The target is an RNA polymerase sigma-70 region 2 domain-containing protein from Planococcaceae.

Target sequence: MTTDERLIIRLSNQEQQSLVDLYDRYSQLLWKISYRAVADDAICEQILRQVFQDVWARPHDFNIGKKLSILLVECCQSKIRLLTMQKSS

Starting minibinder sequence: NPKELFEKKKAEFEELIETGKITINDVINLAALAAFFRAVAERNGEPDTEGIQMRELKKRAAEKLKEMQ

The two are predicted to dock like this:
């Protein structure tokens, strides 16, 4: 069983330490993706917050026949689109 | 300014942990702040002192939250 498979099980069981471990594993990747799209530290912090909030609120959305890394990146890109759309007048 | 933000957030979260008013959203916020401070330190070519402290607070917050539940 892979580390990511264990993380998904732990998140589904609402083990709070799994959120810490998810951050440790993926935060740098998600930050780099966010910063390349929006070169603003405050917005990048908000994007990461919203991704982790989604994983915690709906872990089953991250346990569907795709790699966890791919699902996290897709979530991150969705948040980027939403936040950049909300800032347009 | 990042140093003022760090000191303010550190004091805020330490109080929440100590008084037992910590929530899962606080763990999420600490994680995002740790990423923020790491990115600032890397951009400036400096040691990630603030990010490390935020990661330790994140771990303490998660442990405190588990003890309460």
């Amino acid at each position: 069983m892979t580390t990511d498979e264990r993380l998904i099980i732990r998140l589904s069981n609402q083990e709070q330490q799994s959120l810490v471990d998810l951050y440790d594993r993926y935060s740098q990747l998600l930050w780099k993706i966010s910063y390349r799209a929006v070169a603003d530290d405050a917005i990048c912090e908000q994007i990461l917050r919203q991704v982790f909030q989604d994983v915690w609120a709906r872990p089953h959305d991250f346990n569907i026949g795709k790699k966890l890394s791919i699902l996290l990146v897709e979530c991150c890109q969705s948040k980027i689109r939403l936040l950049t759309m909300q800032k347009s007048s | 300014n990042p140093k003022e933000l760090f000191e303010k957030k550190k004091a805020e979260f330490e109080e929440l942990i100590e008084t037992g008013k910590i929530t899962i959203n606080d763990v999420i916020n600490l994680a995002a702040l740790a990423a923020f401070f790491r990115a600032v330190a890397e951009r400036n070519g400096e040691p990630d002192t603030e990010g490390i402290q935020m990661r330790e607070l994140k771990k303490r917050a998660a442990e405190k939250l588990k003890e309460m539940q």

All structures and outcomes are computed rather than measured, with each effect drawn from a comparison of predicted interfaces.

What happens when the first trial changes the binder's alanine 35 to serine and phenylalanine 36 to tyrosine?

The pair is predicted to be strongly beneficial and becomes the template, the design on which further mutations are made. Both positions lie on helix 2. Ser35 still rests against target Trp31 and hydrogen bonds to target Tyr23 through its side chain, where alanine used its backbone. Tyr36 keeps contact with target Asp41 and Glu45 while trading Trp31 for Ala42. The backbone at binder positions 31 and 32 also gains hydrogen bonds to Tyr23. The added hydroxyls may suit this partly polar surface, though neither mutation can be credited alone.

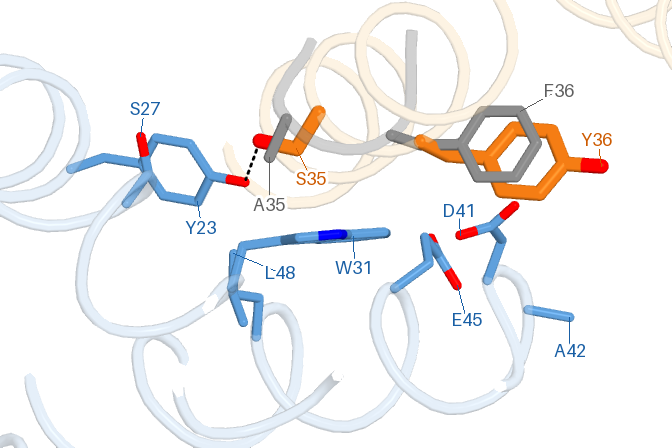
Alanine 35 to serine and phenylalanine 36 to tyrosine, with old side chains gray, new ones orange, and target residues including Tyr23, Trp31 and Glu45 blue. Here and below, any dashes link polar atoms that lie close in one sampled model; the text follows the consensus of the predictions, so the two can differ.

How does the design fare with alanine 31 to serine and leucine 33 to serine?

It ranks better, and both mutations join the template. Ser31 keeps alanine's packing and backbone hydrogen bond with target Tyr23, while position 33 only grazes target Glu45 before and after. Binder Lys9, on helix 1, gains a salt bridge to Glu45, and binder Ala32 loses its contacts with Tyr23 and Glu45. The new charge pair may help, but the serines' own contacts do not explain the gain.

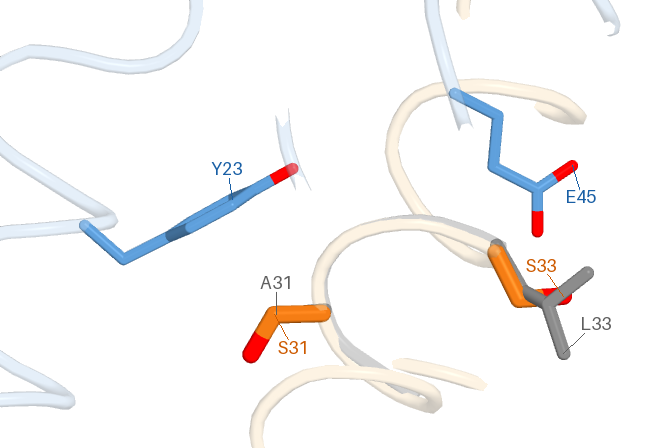
Alanine 31 to serine and leucine 33 to serine, with target Tyr23 and Glu45.

What about asparagine 29 to glutamine with alanine 32 to tyrosine?

The calculation strongly disfavors them. Both original residues, on helix 2, lie against target Arg49, and the variant cannot be placed reliably on the target. A tyrosine ring may be too large for alanine's space.

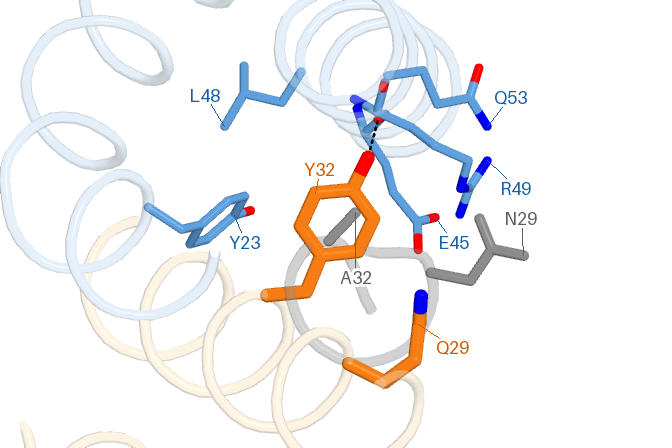
Asparagine 29 to glutamine and alanine 32 to tyrosine, with target Tyr23, Glu45 and Arg49.

What is the effect of asparagine 25 to tyrosine and alanine 39 to glutamine?

The pair is predicted to be neutral and is not kept. On helix 2, Tyr25 exchanges a hydrogen bond to target Gln53 for packing against Gln53 and Trp56, plausibly an even trade. Gln39 touches target Trp31, as alanine did.

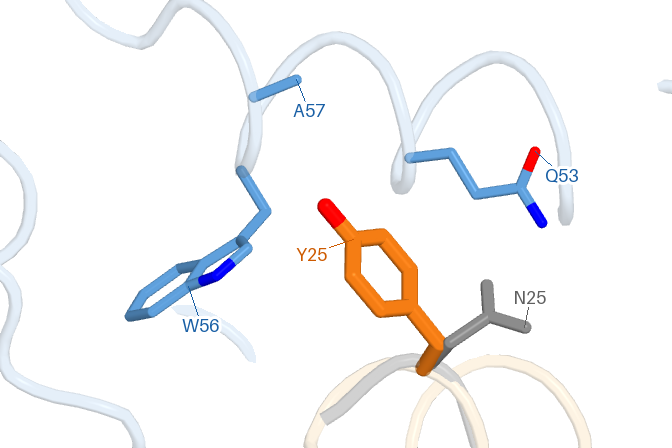
Asparagine 25 to tyrosine, with target Gln53, Trp56 and Ala57.

Where does a trial of isoleucine 28 to valine and arginine 38 to alanine rank?

It ranks far worse. In the template's helix 2, Ile28 nestles among target Leu19, Arg49, Phe52 and Gln53, while Arg38 leans on target Gln28. Shortening both side chains probably removes useful packing, although the variant has no dependable pose to confirm this.

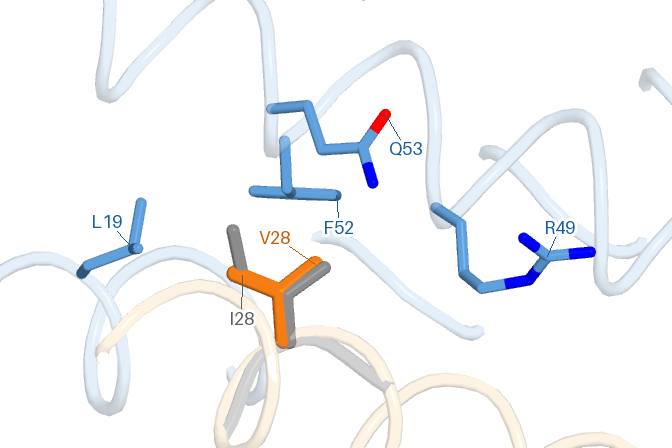
Isoleucine 28 to valine, overlaid on the template's pose, with target Leu19, Arg49, Phe52 and Gln53.

What does alanine 39 to leucine do on its own?

It is predicted to be strongly deleterious. Ala39 sits against target Trp31, and with leucine the binder's placement becomes uncertain. Size alone is an unlikely cause, since glutamine was tolerated here alongside Tyr25. Leucine's branched, nonpolar shape may be harder to accommodate.

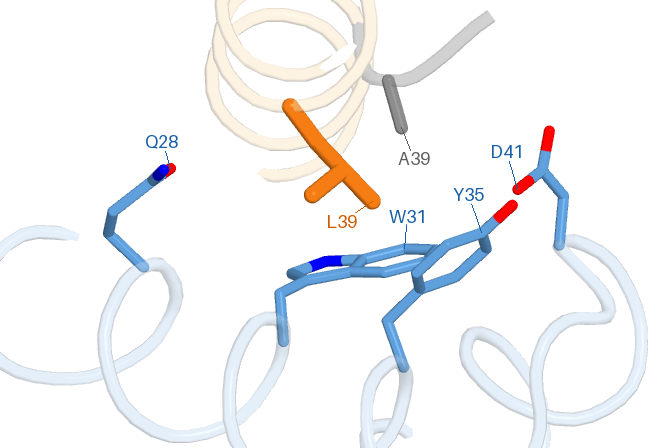
Alanine 39 to leucine, with target Gln28, Trp31, Tyr35 and Asp41.

How does the calculation treat arginine 43 to glutamine with leucine 65 to methionine?

It disfavors them heavily. Arg43, on helix 2, packs and hydrogen bonds with target Tyr35 and forms a salt bridge with target Asp41. Leu65, on helix 3, touches target Gln16. No reliable complex emerges for the variant. Glutamine's shorter reach and lack of charge are plausible causes, but methionine may contribute.

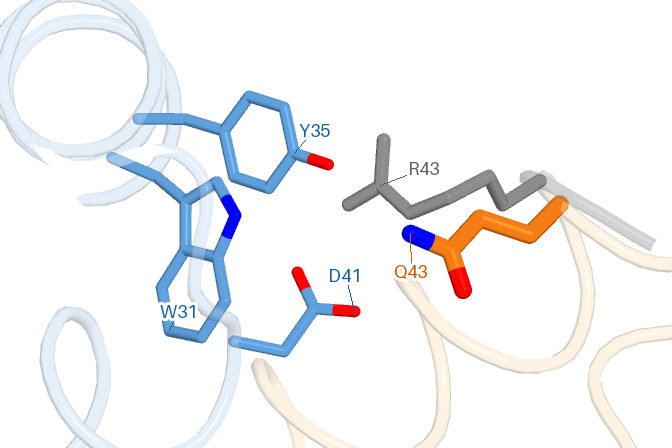
Arginine 43 to glutamine, overlaid on the template's pose, with target Trp31, Tyr35 and Asp41.

What follows from isoleucine 24 to tryptophan and leucine 65 to serine?

The design ranks far worse. Ile24, on helix 2, contacts target Gln16, Leu19 and Trp56. Tryptophan adds a hydrogen bond to Gln16 but loses Leu19, and Ser65 no longer holds Gln16. Farther away, binder Arg43 loses its hydrogen bond to target Tyr35, among other shifts. The new polar contact apparently cannot repay these losses.

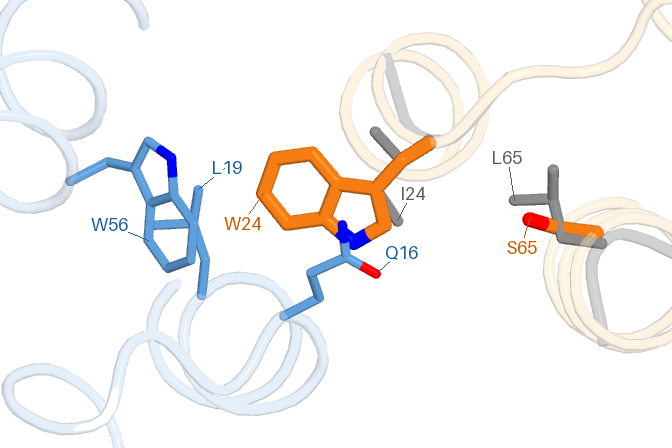
Isoleucine 24 to tryptophan and leucine 65 to serine, with the old binder overlaid on the new pose beside target Gln16, Leu19 and Trp56.

And arginine 43 to tyrosine with leucine 65 to glutamine?

These mutations are predicted to be strongly deleterious, and the binding mode is left unresolved. Tyrosine cannot reproduce arginine's salt bridge to target Asp41, and glutamine replaces a hydrophobic side chain that rested on target Gln16. Either change could matter.

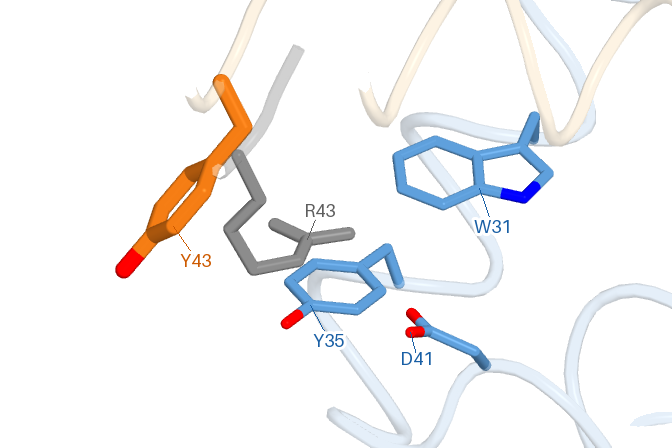
Arginine 43 to tyrosine, with target Trp31, Tyr35 and Asp41.

How do asparagine 29 to tryptophan and alanine 32 to glutamine compare with the template?

They rank far worse and give no trustworthy pose. Both mutations enlarge residues that lie against target Arg49, so crowding is a reasonable inference.

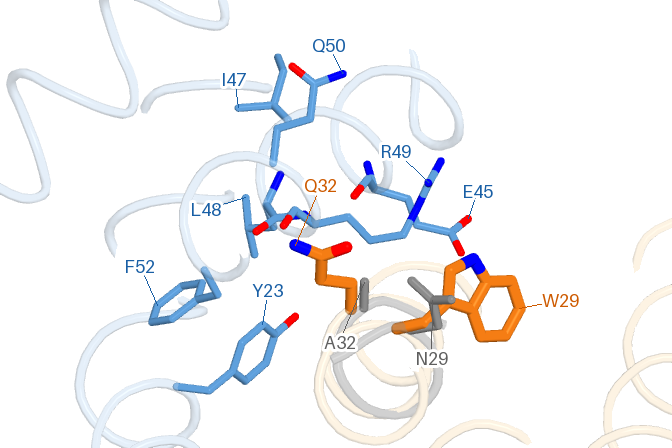
Asparagine 29 to tryptophan and alanine 32 to glutamine, overlaid on the template's pose, with target Glu45, Arg49 and Phe52.

What comes of isoleucine 28 to tyrosine and alanine 32 to arginine?

The pair is strongly disfavored by the calculation, which finds no convincing placement. Tyrosine may not fit isoleucine's site by target Leu19 and Phe52, while arginine would bring bulk and like charge next to target Arg49.

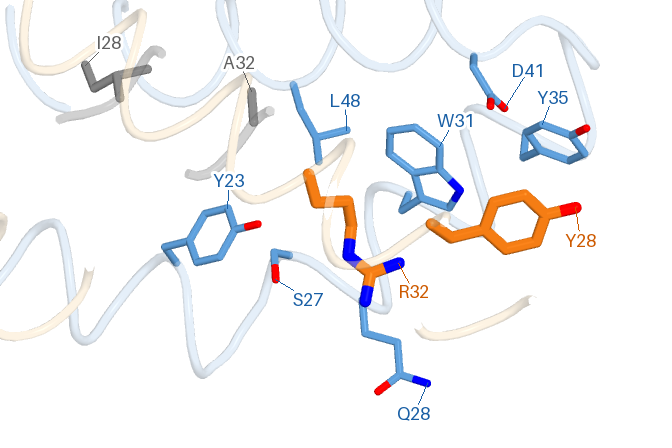
Isoleucine 28 to tyrosine and alanine 32 to arginine, with target Tyr23, Trp31 and Asp41.

What if the mutations are alanine 32 to lysine and leucine 65 to glutamine?

They are predicted to be highly deleterious. The new contacts are uncertain, but lysine would put a long, positive side chain where alanine meets target Arg49. Leucine's packing against target Gln16 may also be missed.

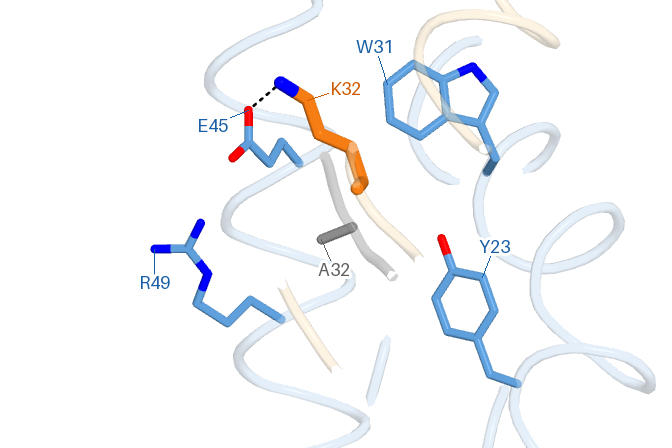
Alanine 32 to lysine, with target Tyr23, Trp31, Glu45 and Arg49.

How does a trial of asparagine 29 to aspartate and lysine 66 to glutamine turn out?

It ranks about the same, so the template stays. Asp29 turns simple contact with target Arg49 into a salt bridge. That gain may be offset as binder Ala32 loses Arg49 and binder Asn25 loses its hydrogen bond to target Gln53. Position 66, on helix 3, has no lasting target contact in either form.

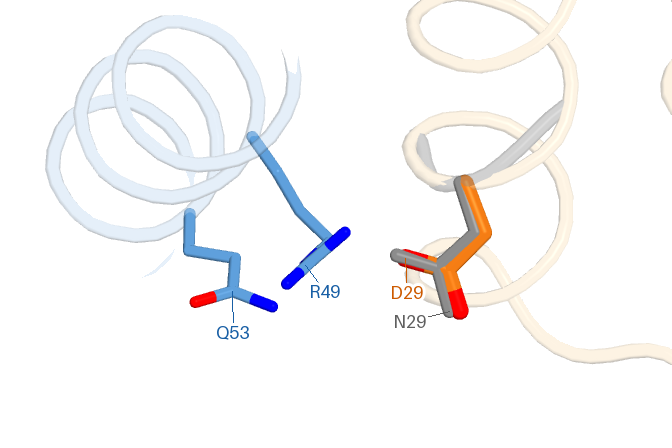
Asparagine 29 to aspartate, with target Arg49 and Gln53.

What do serine 31 to leucine and serine 35 to tyrosine bring?

The design ranks worse. Leu31 retains target Tyr23 and adds Val20, and the binder's new Tyr35 spreads across target Tyr23, Ser27, Gln28, Trp31 and Leu48. However, serine 35's side-chain hydrogen bond to Tyr23 gives way to a backbone one. Binder Lys58 also loses its salt bridge to target Asp24, and binder Gln69 its hydrogen bond to target Gln16. These losses may outweigh both the extra packing and new hydrogen bonds from binder Ser33 to target Glu45.

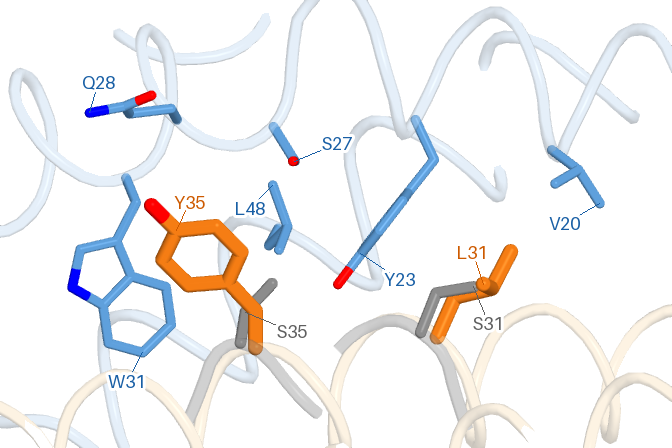
Serine 31 to leucine and serine 35 to tyrosine, with target Val20, Tyr23, Trp31 and Leu48.

What is predicted for isoleucine 24 to tyrosine with arginine 43 to methionine?

The pair is strongly disfavored, and the binder adopts a different pose. Tyr24 makes no consistent contact. Met43 leaves target Tyr35 and Asp41 for Leu19, Gln53 and Trp56, overlapping the patch that binder Ile24 covered. This suggests that one or both original residues help align helix 2 on the target.

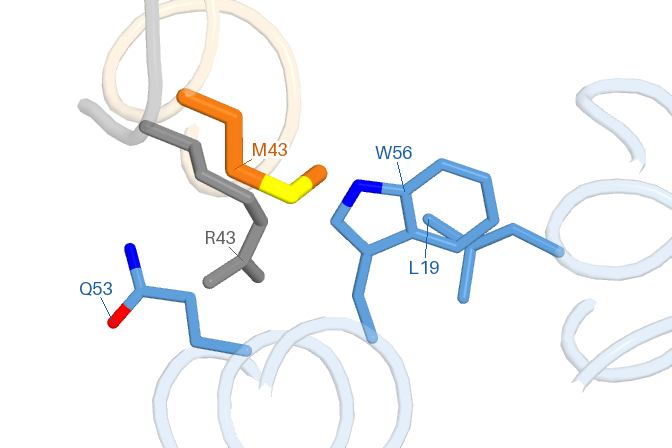
Arginine 43 to methionine, with the old binder overlaid on the new pose beside target Leu19, Gln53 and Trp56.

Where do isoleucine 28 to threonine and alanine 39 to leucine leave the design?

It ranks far worse, with no well-defined pose. Threonine is smaller and more polar than the isoleucine that meets target Leu19 and Phe52. Yet leucine in place of Ala39, beside target Trp31, is already strongly disfavored alone, so threonine's share is unknown.

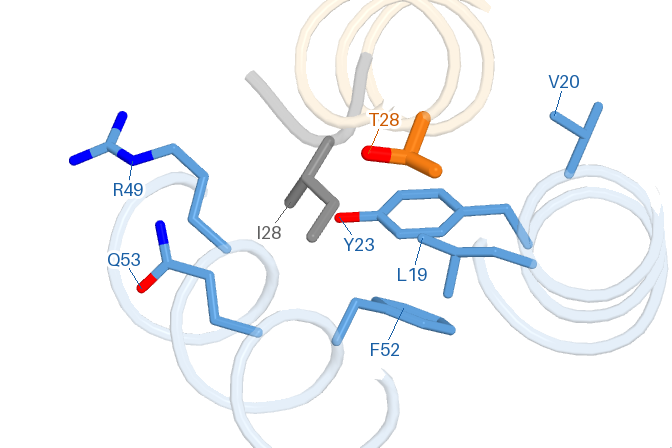
Isoleucine 28 to threonine, with target Leu19, Arg49, Phe52 and Gln53.

What does the single mutation lysine 58 to arginine do?

It is predicted to be beneficial and enters the template. On helix 3, arginine keeps lysine's contact with target Val20 and its salt bridge to target Asp24. Elsewhere, binder Val40 loses contact with target Asp41, and binder Gln69 its hydrogen bond to target Gln16. Arginine's broad guanidinium group may pair better with the carboxylate, but the contacts alone do not explain the gain.

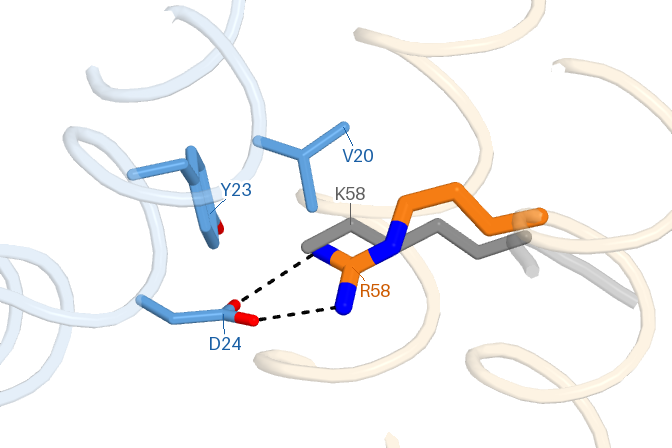
Lysine 58 to arginine, with target Val20, Tyr23 and Asp24.

How about tyrosine 36 to valine with arginine 58 to phenylalanine?

The calculation disfavors them. Val36 keeps target Glu45 and gains Trp31 but gives up Asp41 and Ala42. Phe58 lies against target Leu19, Val20 and Tyr23 at the cost of the Asp24 salt bridge. Among other shifts, binder Lys9 loses its salt bridge to Glu45, while binder Ser33 and Arg38 gain hydrogen bonds to Glu45 and Tyr23, respectively. The lost charge pairs may be worth more than the new contacts.

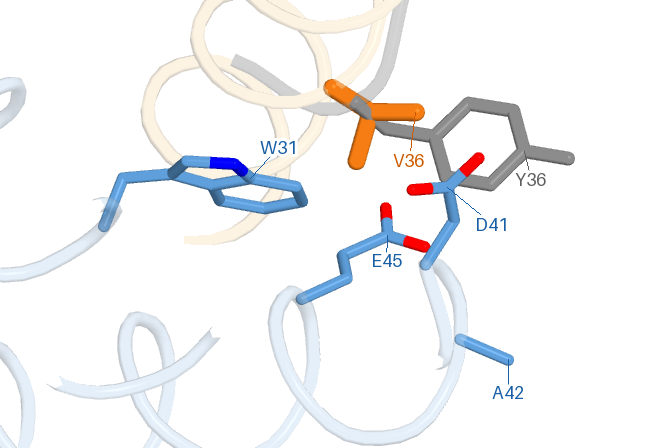
Tyrosine 36 to valine, with target Trp31, Asp41, Ala42 and Glu45.

Which design ranks best overall?

It combines alanine 31 to serine, leucine 33 to serine, alanine 35 to serine, phenylalanine 36 to tyrosine and lysine 58 to arginine. It ranks far better than the start, and its interface is predicted with confidence.

Final sequence: NPKELFEKKKAEFEELIETGKITINDVINLSASASYFRAVAERNGEPDTEGIQMRELRKRAAEKLKEMQ

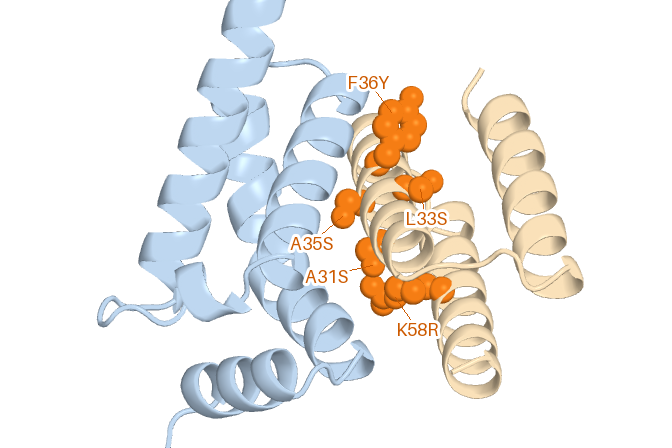
The whole final complex, with the target pale blue, the binder pale orange, and side chains that differ from the start as orange spheres.

What does this target want from a binder?

The predictions favor an interface carried by helix 2 and supported by helix 3. Hydrophobic Ile24 and Ile28 cover the target's Leu19, Phe52 and Trp56 patch, with binder Leu65 against target Gln16. Small side chains are favored at binder positions 31, 32 and 35, where the two serines hydrogen bond to target Tyr23 and alanine meets target Arg49. Binder Tyr36 suits the acidic surface around target Asp41 and Glu45. Positive side chains complete the interface, with binder Arg43, Arg58 and Lys9 pairing with target Asp41, Asp24 and Glu45, respectively. Binder positions 25 and 29 tolerate some change.

The predictions argue against leucine at binder position 39, larger residues at 32, replacing either interface isoleucine or Leu65, and removing the charge at 43 or 58. Only the first of these cautions rests on an isolated mutation; the others are inferred from pairs.